# Reviewing a minibinder against a DUF2203 protein

The most distinctive residue at this site is a phenylalanine near the target's N terminus, its ring lying between the binder's first and third helices. The target is a DUF2203 domain-containing protein from a Halobacteriovoraceae bacterium, and the binder is a helical design of 94 residues.

Target sequence: MSNEAEVKTLNIFKIDENRSFTESEAYNLVNMLHIVTTKAKNKINSYSGQTQFHSRNPKEAEIYQAKLNEEIQKWSEKTRRLGAIPLSLYKVKIMAKEGGFFTWEFPSSELEWRP

Starting binder: SEEEEILAKIYKAIVKQILEAIQELVANDNIRLLRRLKRIVRKEIKRIRKKANVLSDSEVDFLVDLYWLENAISIAIEILEEEEEEEEEEEEEE

Modelled complex:
């Protein structure tokens, strides 16, 4: 009984990492991705500008480059936790229940289905 | 800041408590309370999303965690409902 419940709980959370979505569920995920990606983009743009501004000062540029890389990783981790698969910065794949996958790229409100 | 750090800890504690509730309800096969918990989580997601333009980092992280929990509850309900259907079919065949 307790071991079976613990195994069910583990399987539920592991399945969440590899979940596929209906089109309706994928659009709801896009709404969440918009929020997460908007916050990340603002920080990434700021650190990218600082890295460029300090291009002649290697120590300062390195600090902002590290912050930039950290924000990209944070965006990737949040995207995966939501159930999407990052293809590149601000572009994701969402596995489709009916086959294939959807793609989405910020700031679009639309999905493209690849059957 | 110290305030942002405290808020982040509070949000993580709430997420942990909801996760523990899910585990307990699954262990007890309590689909009805899982559905109620899903509605509570969904309402909180809607409330936080209304603040989308002014969300702090800790609020965005909390929102991501709440969405993850809602998905987990949905999967748990599906699994438990399939198990219930299989048991009913076996009883009817006997």
């Amino acid at each position: 009984m307790s071991n079976e419940a613990e195994v069910k709980t583990l399987n539920i959370f592991k399945i969440d990492e590899n979940r596929s979505f209906t089109e309706s569920e994928a659009y709801n995920l896009v709404n969440m991705l918009h929020i997460v990606t908007t916050k990340a983009k603002n920080k990434i743009n700021s650190y990218s500008g600082q890295t460029q501004f300090h291009s002649r000062n290697p120590k300062e540029a390195e600090i902002y480059q590290a912050k930039l890389n950290e924000e990209i990783q944070k965006w990737s981790e949040k995207t995966r936790r939501l159930g999407a698969i990052p293809l590149s910065l601000y572009k994701v794949k969402i596995m489709a229940k009916e086959g294939g996958f959807f793609t989405w790229e910020f700031p679009s409100s639309e999905l493209e289905w690849r059957p | 800041s110290e305030e942002e750090e405290i808020l982040a800890k509070i949000y993580k504690a709430i997420v942990k408590q909801i996760l523990e509730a899910i585990q307990e309800l699954v262990a007890n096969d309590n689909i009805r309370l899982l559905r109620r918990l899903k509605r509570i989580v969904r309402k909180e997601i809607k409330r936080i999303r209304k603040k989308a333009n002014v969300l702090s980092d800790s609020e965005v992280d909390f929102l991501v965690d709440l969405y993850w929990l809602e998905n987990a509850i949905s999967i748990a309900i599906e699994i438990l409902e399939e198990e219930e259907e299989e048991e009913e079919e076996e009883e009817e065949e006997e």

Every structure and binding effect here, however plausible, is computed rather than measured. Mutations are always in the binder, and each variant is made from the running best, initially the starting design.

## W68E

Trp68, in the binder's third helix, lies against the target's Phe13 and Arg81 and hydrogen-bonds to its Asp16. Next to the running best, the W68E variant is predicted to bind worse. Glutamate forms a salt bridge with Arg81 but loses Phe13 and Asp16, and the binder's Val64, Ile79 and Glu83 also lose contacts. A charge pair apparently cannot replace the broad indole ring.

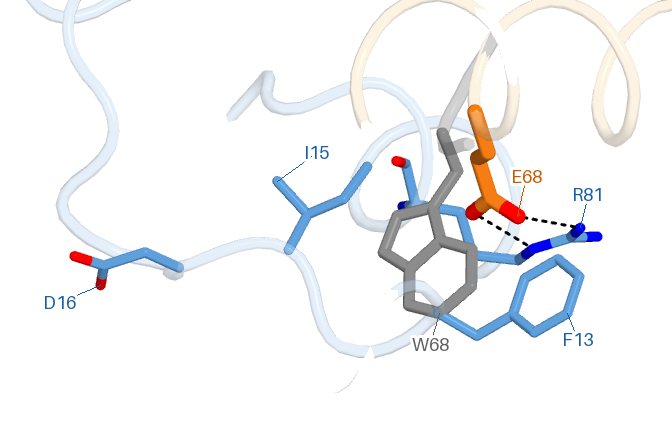
W68E, with the old side chain in gray, the new one in orange and the target's Phe13, Ile15, Asp16 and Arg81 in blue. The close-ups each come from a single predicted structure, whose polar contacts are dashed; a bond that most other predictions lack is treated as absent in the text.

## I75A

Ile75, further along that helix, touches the target's Ile15. With I75A, the modelled hold on the target is about as tight as before. Alanine still reaches Ile15, so the extra bulk seems dispensable.

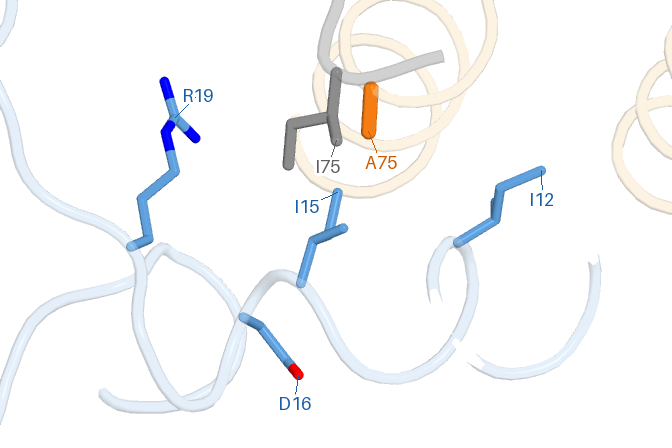
I75A beside the target's Ile12, Ile15, Asp16 and Arg19.

## V60Q+D65E+I75F

In the third helix, Val60 meets the target's Val36 and Lys39, Asp65 pairs with its Arg81, and Ile75 touches its Ile15. This variant's predicted affinity falls far below the running best's. All those contacts survive, while Gln60 adds a hydrogen bond to the target's Lys78 and Phe75 reaches its Ile12. The contacts do not explain the drop.

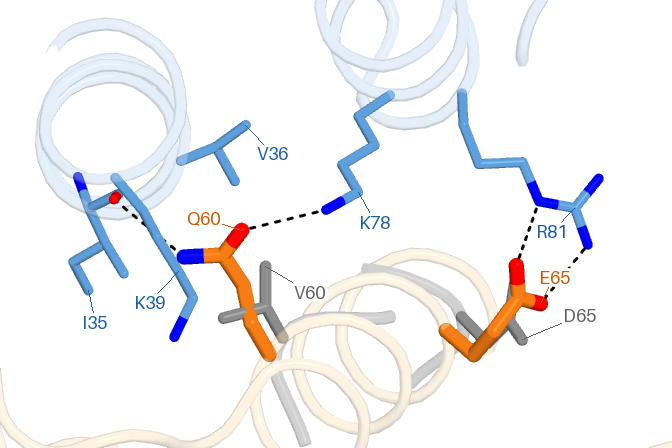
V60Q and D65E with the target's Ile35, Val36, Lys39, Lys78 and Arg81.

## S56T

Ser56, in the loop before the third helix, grazes the target's Lys39. Relative to the running best, S56T leaves the computed interaction about as strong. Threonine is just as peripheral, which probably explains the tolerance, although the binder's Ile79 slips off the target's Ile12.

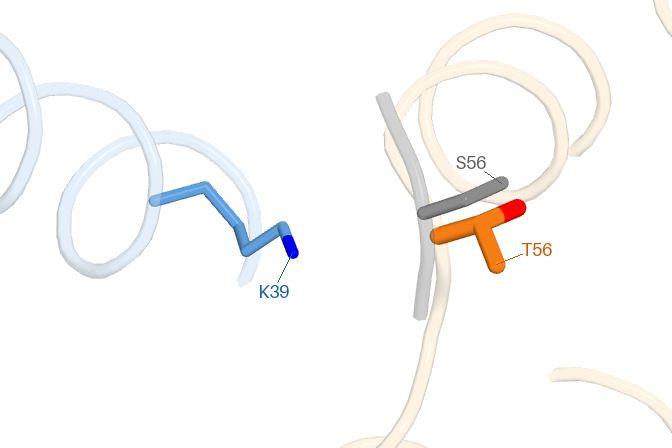
S56T near the target's Lys39.

## R49Q+A52V+L63S

Arg49 in the second helix, Ala52 in the following loop and Leu63 in the third helix all touch the target's Ile35, and Leu63 also covers its Met32. The modelled interface after these mutations is far less stable. Gln49 keeps Ile35 and the binder's Val60 gains it, but Val52 only brushes Ile35 and Ser63 only brushes Met32. A hydroxyl may suit this nonpolar patch poorly, though the variant isolates no cause.

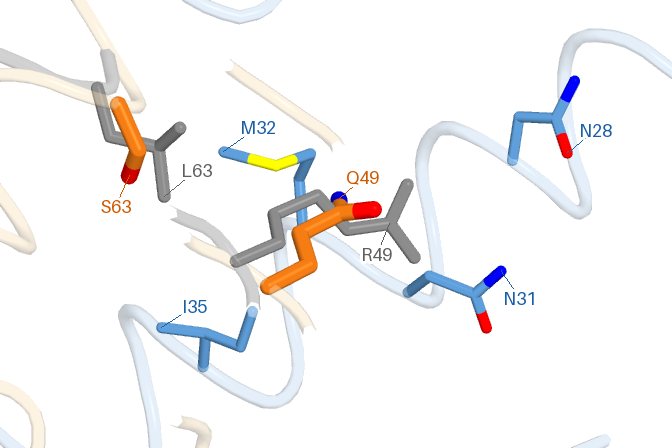
R49Q and L63S facing the target's Asn28, Asn31, Met32 and Ile35.

## A76G

Ala76, in the third helix, rests on the target's Ile12. Compared with the running best, A76G produces roughly equivalent predicted binding. Glycine makes no lasting contact, and the binder's Ile79 also leaves Ile12, suggesting that neither contact contributes much.

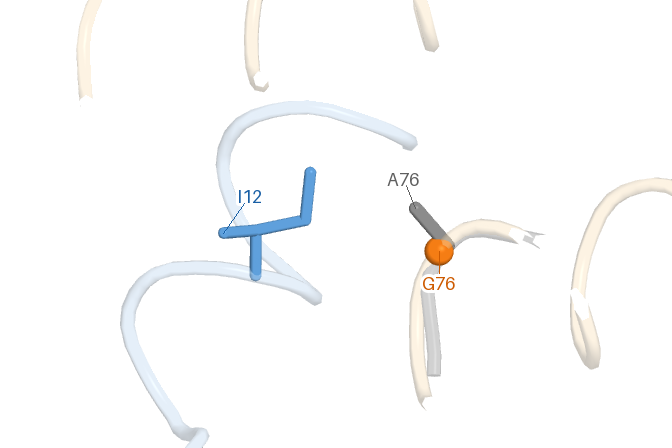
A76G opposite the target's Ile12.

## A76S

A76S adds a hydroxyl to the same methyl group beside the target's Ile12. The variant is expected to bind about as well as the running best. Serine only skims Ile12, and the binder's Ile79 again loses it. This edge of the interface seems to accept a small polar group.

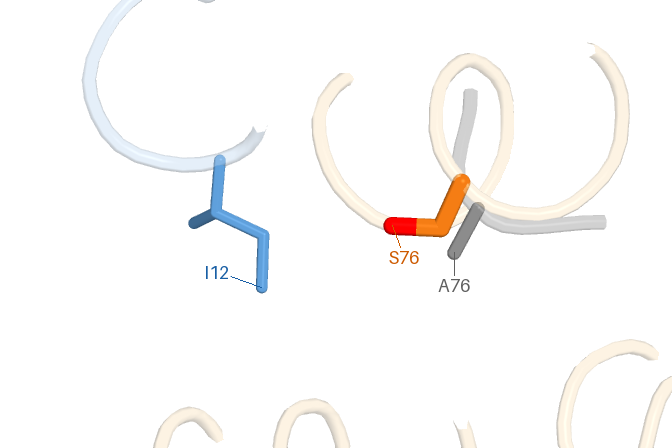
A76S next to the target's Ile12.

## A76V

A76V puts a branched side chain where alanine meets the target's Ile12. The predicted hold is neither appreciably tighter nor looser. Valine keeps Ile12, while the binder's Leu19 and Trp68 lose the target's Phe13. Even with that shift, the position appears indifferent among small residues.

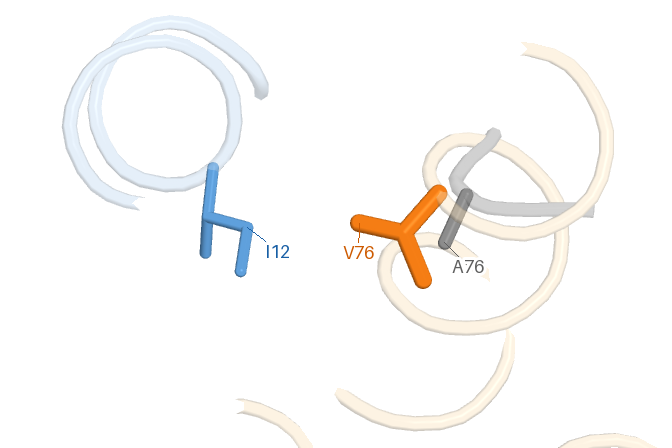
A76V alongside the target's Ile12.

## R49Q

Here the binder's Arg49, which leans on the target's Ile35, changes alone. Computed affinity roughly matches the running best's. Glutamine touches the target's Met32 instead, so arginine appears unnecessary. The drop with R49Q+A52V+L63S therefore probably involves A52V, L63S or the combination.

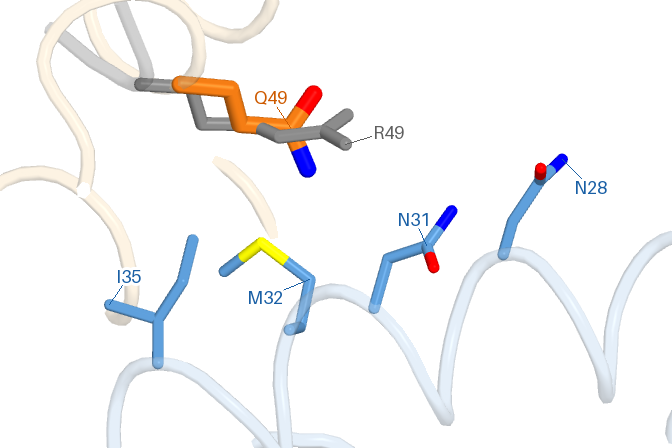
R49Q with the target's Asn28, Asn31, Met32 and Ile35.

## D57E+W68T+A76W

Along the third helix, Asp57 pairs with the target's Lys43, Trp68 spans its Phe13, Asp16 and Arg81, and Ala76 touches its Ile12. Together the mutations make the predicted interaction far weaker. Glu57 pairs with the target's Lys43 and Lys74 but approaches its like-charged Glu71, and Trp76 reaches its Lys8 and Ile12. Thr68 scarcely meets Arg81, which the binder's Val64 loses. Removing the indole at 68 is a plausible contributor, given W68E, but is not isolated here.

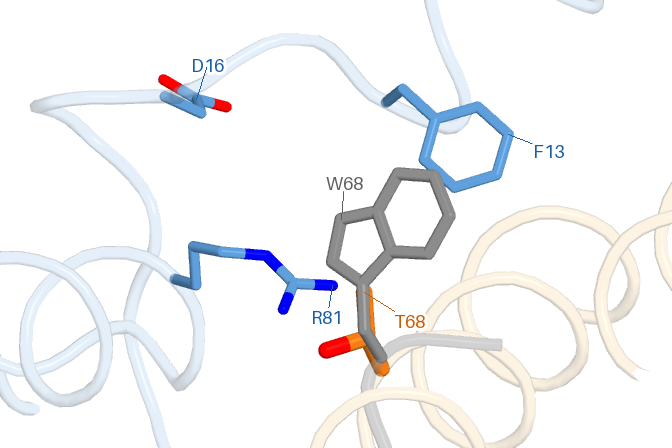
W68T among the target's Phe13, Asp16 and Arg81.

## L19M+Y67Q+A72M

Leu19 in the first helix and Ala72 in the third flank the target's Phe13, while Tyr67 covers its Leu29, Met32 and Leu82. The resulting interface is predicted to be much less stable. The binder docks differently, with Met19 at the target's Asn28, Met72 on its Met32 and Leu82, and Gln67 out of contact. Losing the tyrosine ring may unseat it, although either methionine could share responsibility.

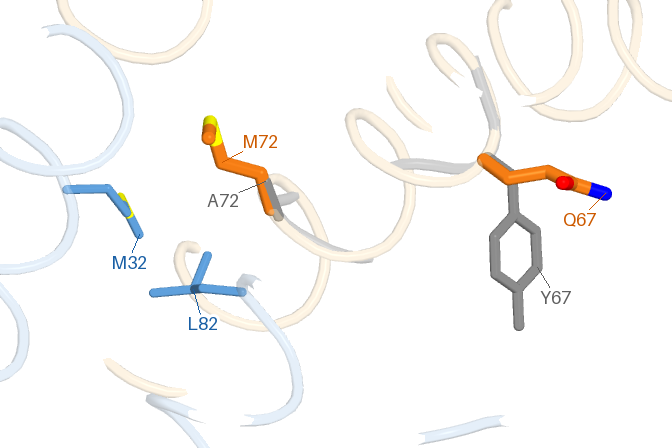
Y67Q and A72M at the target's Met32 and Leu82, with the old binder laid onto the new pose.

## V26I+R49A+E83S

Val26 in the first helix touches the target's Ile12, Arg49 touches its Ile35, and Glu83 in the third helix pairs with its Lys8. This set produces modelled binding comparable to the running best's. Ile26 retains Ile12, Ala49 hardly reaches Ile35, and Ser83 loses the salt bridge. The outlying contacts of Arg49 and Glu83 look expendable.

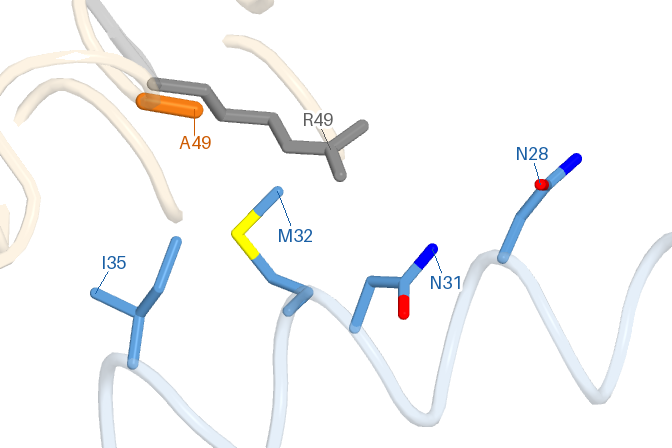
R49A across from the target's Asn28, Asn31, Met32 and Ile35.

## I79L

Ile79, in the third helix, sits against the target's Ile12. The I79L variant is predicted to bind about equally well. Leucine makes only glancing contact with the target's Ile12 and Ile15, so a close fit seems unimportant here.

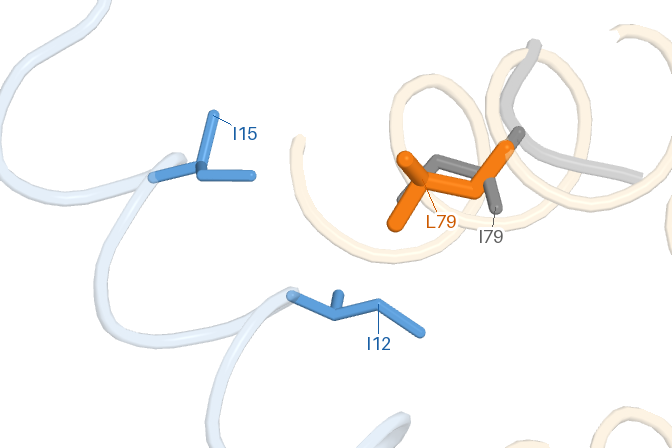
I79L near the target's Ile12 and Ile15.

## D65Q+A72N+E83D

The binder's Asp65 and Glu83 pair with the target's Arg81 and Lys8 respectively, and Ala72 touches its Phe13. After these mutations, the computed hold is far looser. Gln65 keeps a hydrogen bond to Arg81, while Asn72 and Asp83 disengage and the binder's Trp68 loses Phe13. The binder's Val64 gains the target's Lys78, and Asn71 bonds to the backbone of its Leu82. Since a variant with E83S is tolerated, suspicion falls mainly on positions 65 and 72.

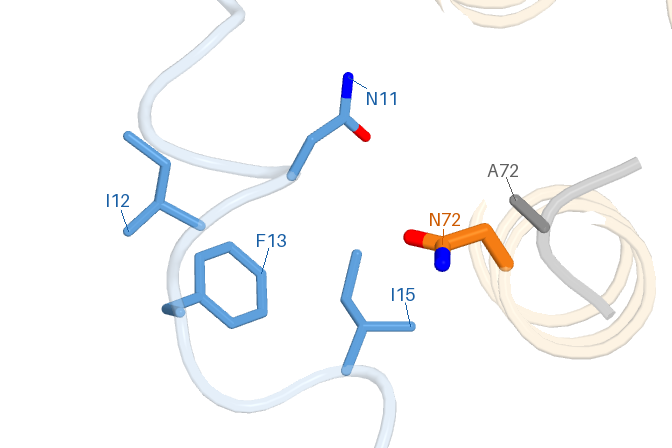
A72N with the target's Asn11, Ile12, Phe13 and Ile15.

## V64N+W68D+I75A

The binder's Val64 nestles against the target's Arg81 and Leu82, Trp68 spans its Phe13, Asp16 and Arg81, and Ile75 meets its Ile15. Predicted affinity decreases sharply. No reliable docking arrangement emerges, so new contacts cannot be described. I75A is tolerated alone, which suggests the trouble lies with the polar replacements at 64 and 68.

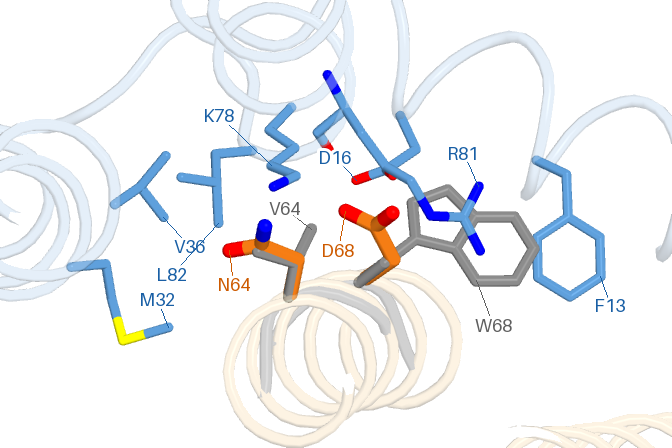
W68D and V64N laid onto the earlier design's pose, with the target's Phe13, Asp16, Met32, Val36, Lys78, Arg81 and Leu82.

## W68D

Aspartate alone now replaces the binder's Trp68, which touches the target's Phe13, Asp16 and Arg81. Relative to the running best, W68D makes the modelled interaction far weaker. Asp68 forms a salt bridge with Arg81, but the binder's Val64 loses Arg81 and the target's Leu82, and Asn71 no longer lies against its Arg19. Aspartate fares worse than glutamate, perhaps because it fills even less of the indole's space.

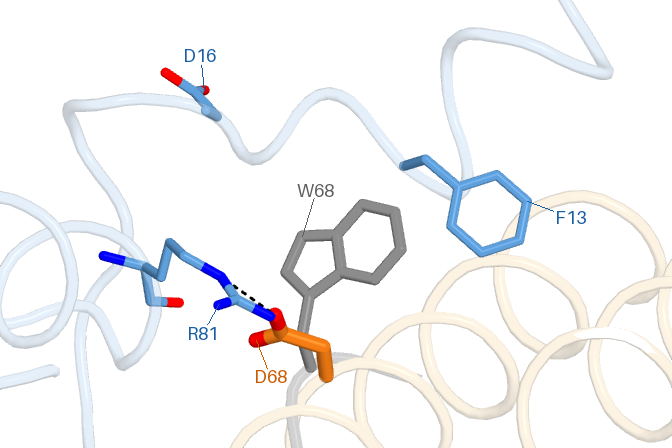
W68D beside the target's Phe13, Asp16 and Arg81.

## L19K

Leu19, in the first helix, lies against the target's Phe13. The interface after L19K is predicted to be more stable, and this variant becomes the running best. Lysine keeps Phe13, while the binder's Ile22 gains it, Val60 gains the target's Ile35 and Val64 gains its Lys78. The binder's Trp68 loses its bond to the target's Asp16, and Ile79 leaves its Ile12. Lysine's long hydrocarbon stem may cover the ring while its charge stays solvated.

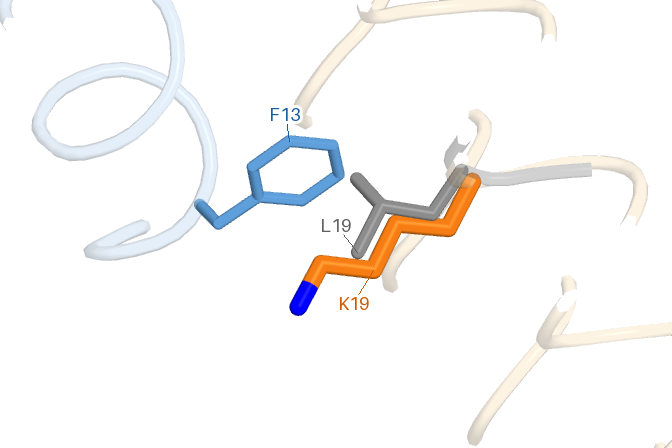
L19K at the target's Phe13.

## Q23F+D61H+Y67L

With L19K carried forward, Gln23 in the first helix touches the target's Thr9 and Phe13. In the third, Asp61 pairs with its Lys78 and Tyr67 covers its Met32 and Leu82. These mutations produce far looser predicted binding. The binder shifts to another pose, with Phe23 on the target's Asn31, Met32 and Ile35, His61 detached, and Leu67 just brushing its Asp16. Replacing Tyr67 again accompanies a changed pose, though the lost salt bridge or the new ring could also be responsible.

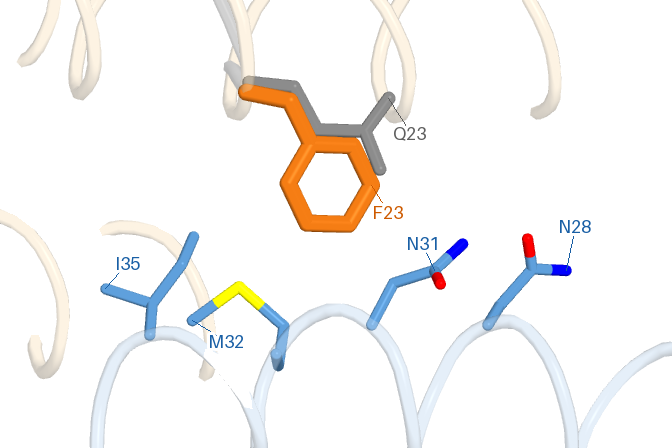
Q23F at the target's Asn28, Asn31, Met32 and Ile35, with the old binder laid onto the new pose.

## L63A+A72K+E87A

In the third helix of the L19K design, Leu63 touches the target's Met32, Ala72 touches its Ile12 and Phe13, and Glu87 has no lasting partner. Next to the running best, this variant is predicted to bind better, and it is kept. Ala63 retains Met32 and Ala87 remains free. Lys72 preserves alanine's contacts and adds hydrogen bonds to the target's backbone at Ile12 and Ile15.

Elsewhere, the binder's Val26 gains the target's Leu10 and Tyr67 regains its Leu29, but the binder's Lys38 approaches the like-charged target Arg19. The binder's Gln23, Val60 and Trp68 each give up a contact. Lysine's reach to backbone carbonyls is an attractive explanation for the gain, but no variant isolates it.

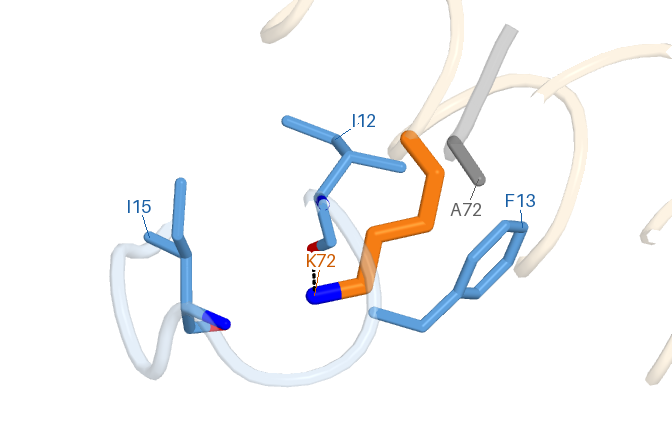
A72K with the target's Ile12, Phe13 and Ile15.

## What the predictions favor at this site

The best design overall is L19K+L63A+A72K+E87A, and its interface is modelled with confidence.

Final binder: SEEEEILAKIYKAIVKQIKEAIQELVANDNIRLLRRLKRIVRKEIKRIRKKANVLSDSEVDFAVDLYWLENKISIAIEILEEEEEEAEEEEEEE

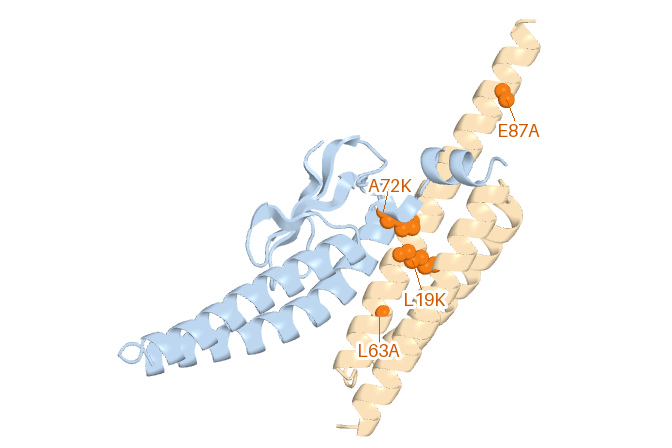
The final complex, with the target in pale blue, the binder in pale orange and side chains that differ from the start as orange spheres.

The predictions favor a binder whose third helix carries the interface, with a large aromatic at 68 spanning the target's Phe13 and Arg81. Trp68 has the clearest support, since both acidic replacements weaken predicted binding on their own. Around Phe13, lysine is favored at binder position 19 and, less certainly, at 72, offering a nonpolar stem and a tip able to donate hydrogen bonds.

Evidence from combined mutations supports keeping the binder's Val64 and Tyr67 against the target's Leu82, with the tyrosine also covering its Leu29 and Met32. Binder position 63 seems to need only a small nonpolar group. The binder's Asp57, Asp61 and Asp65 complement the target's Lys39, Lys43, Lys78 and Arg81, though none is tested alone.

Binder positions 49, 56, 75, 76 and 79 tolerate the single mutations tried, without predicted gain. Avoid trading the central aromatic for a salt bridge, be wary of polar residues at 63 and 64 or of removing Tyr67, and do not assume that added contacts mean tighter predicted binding.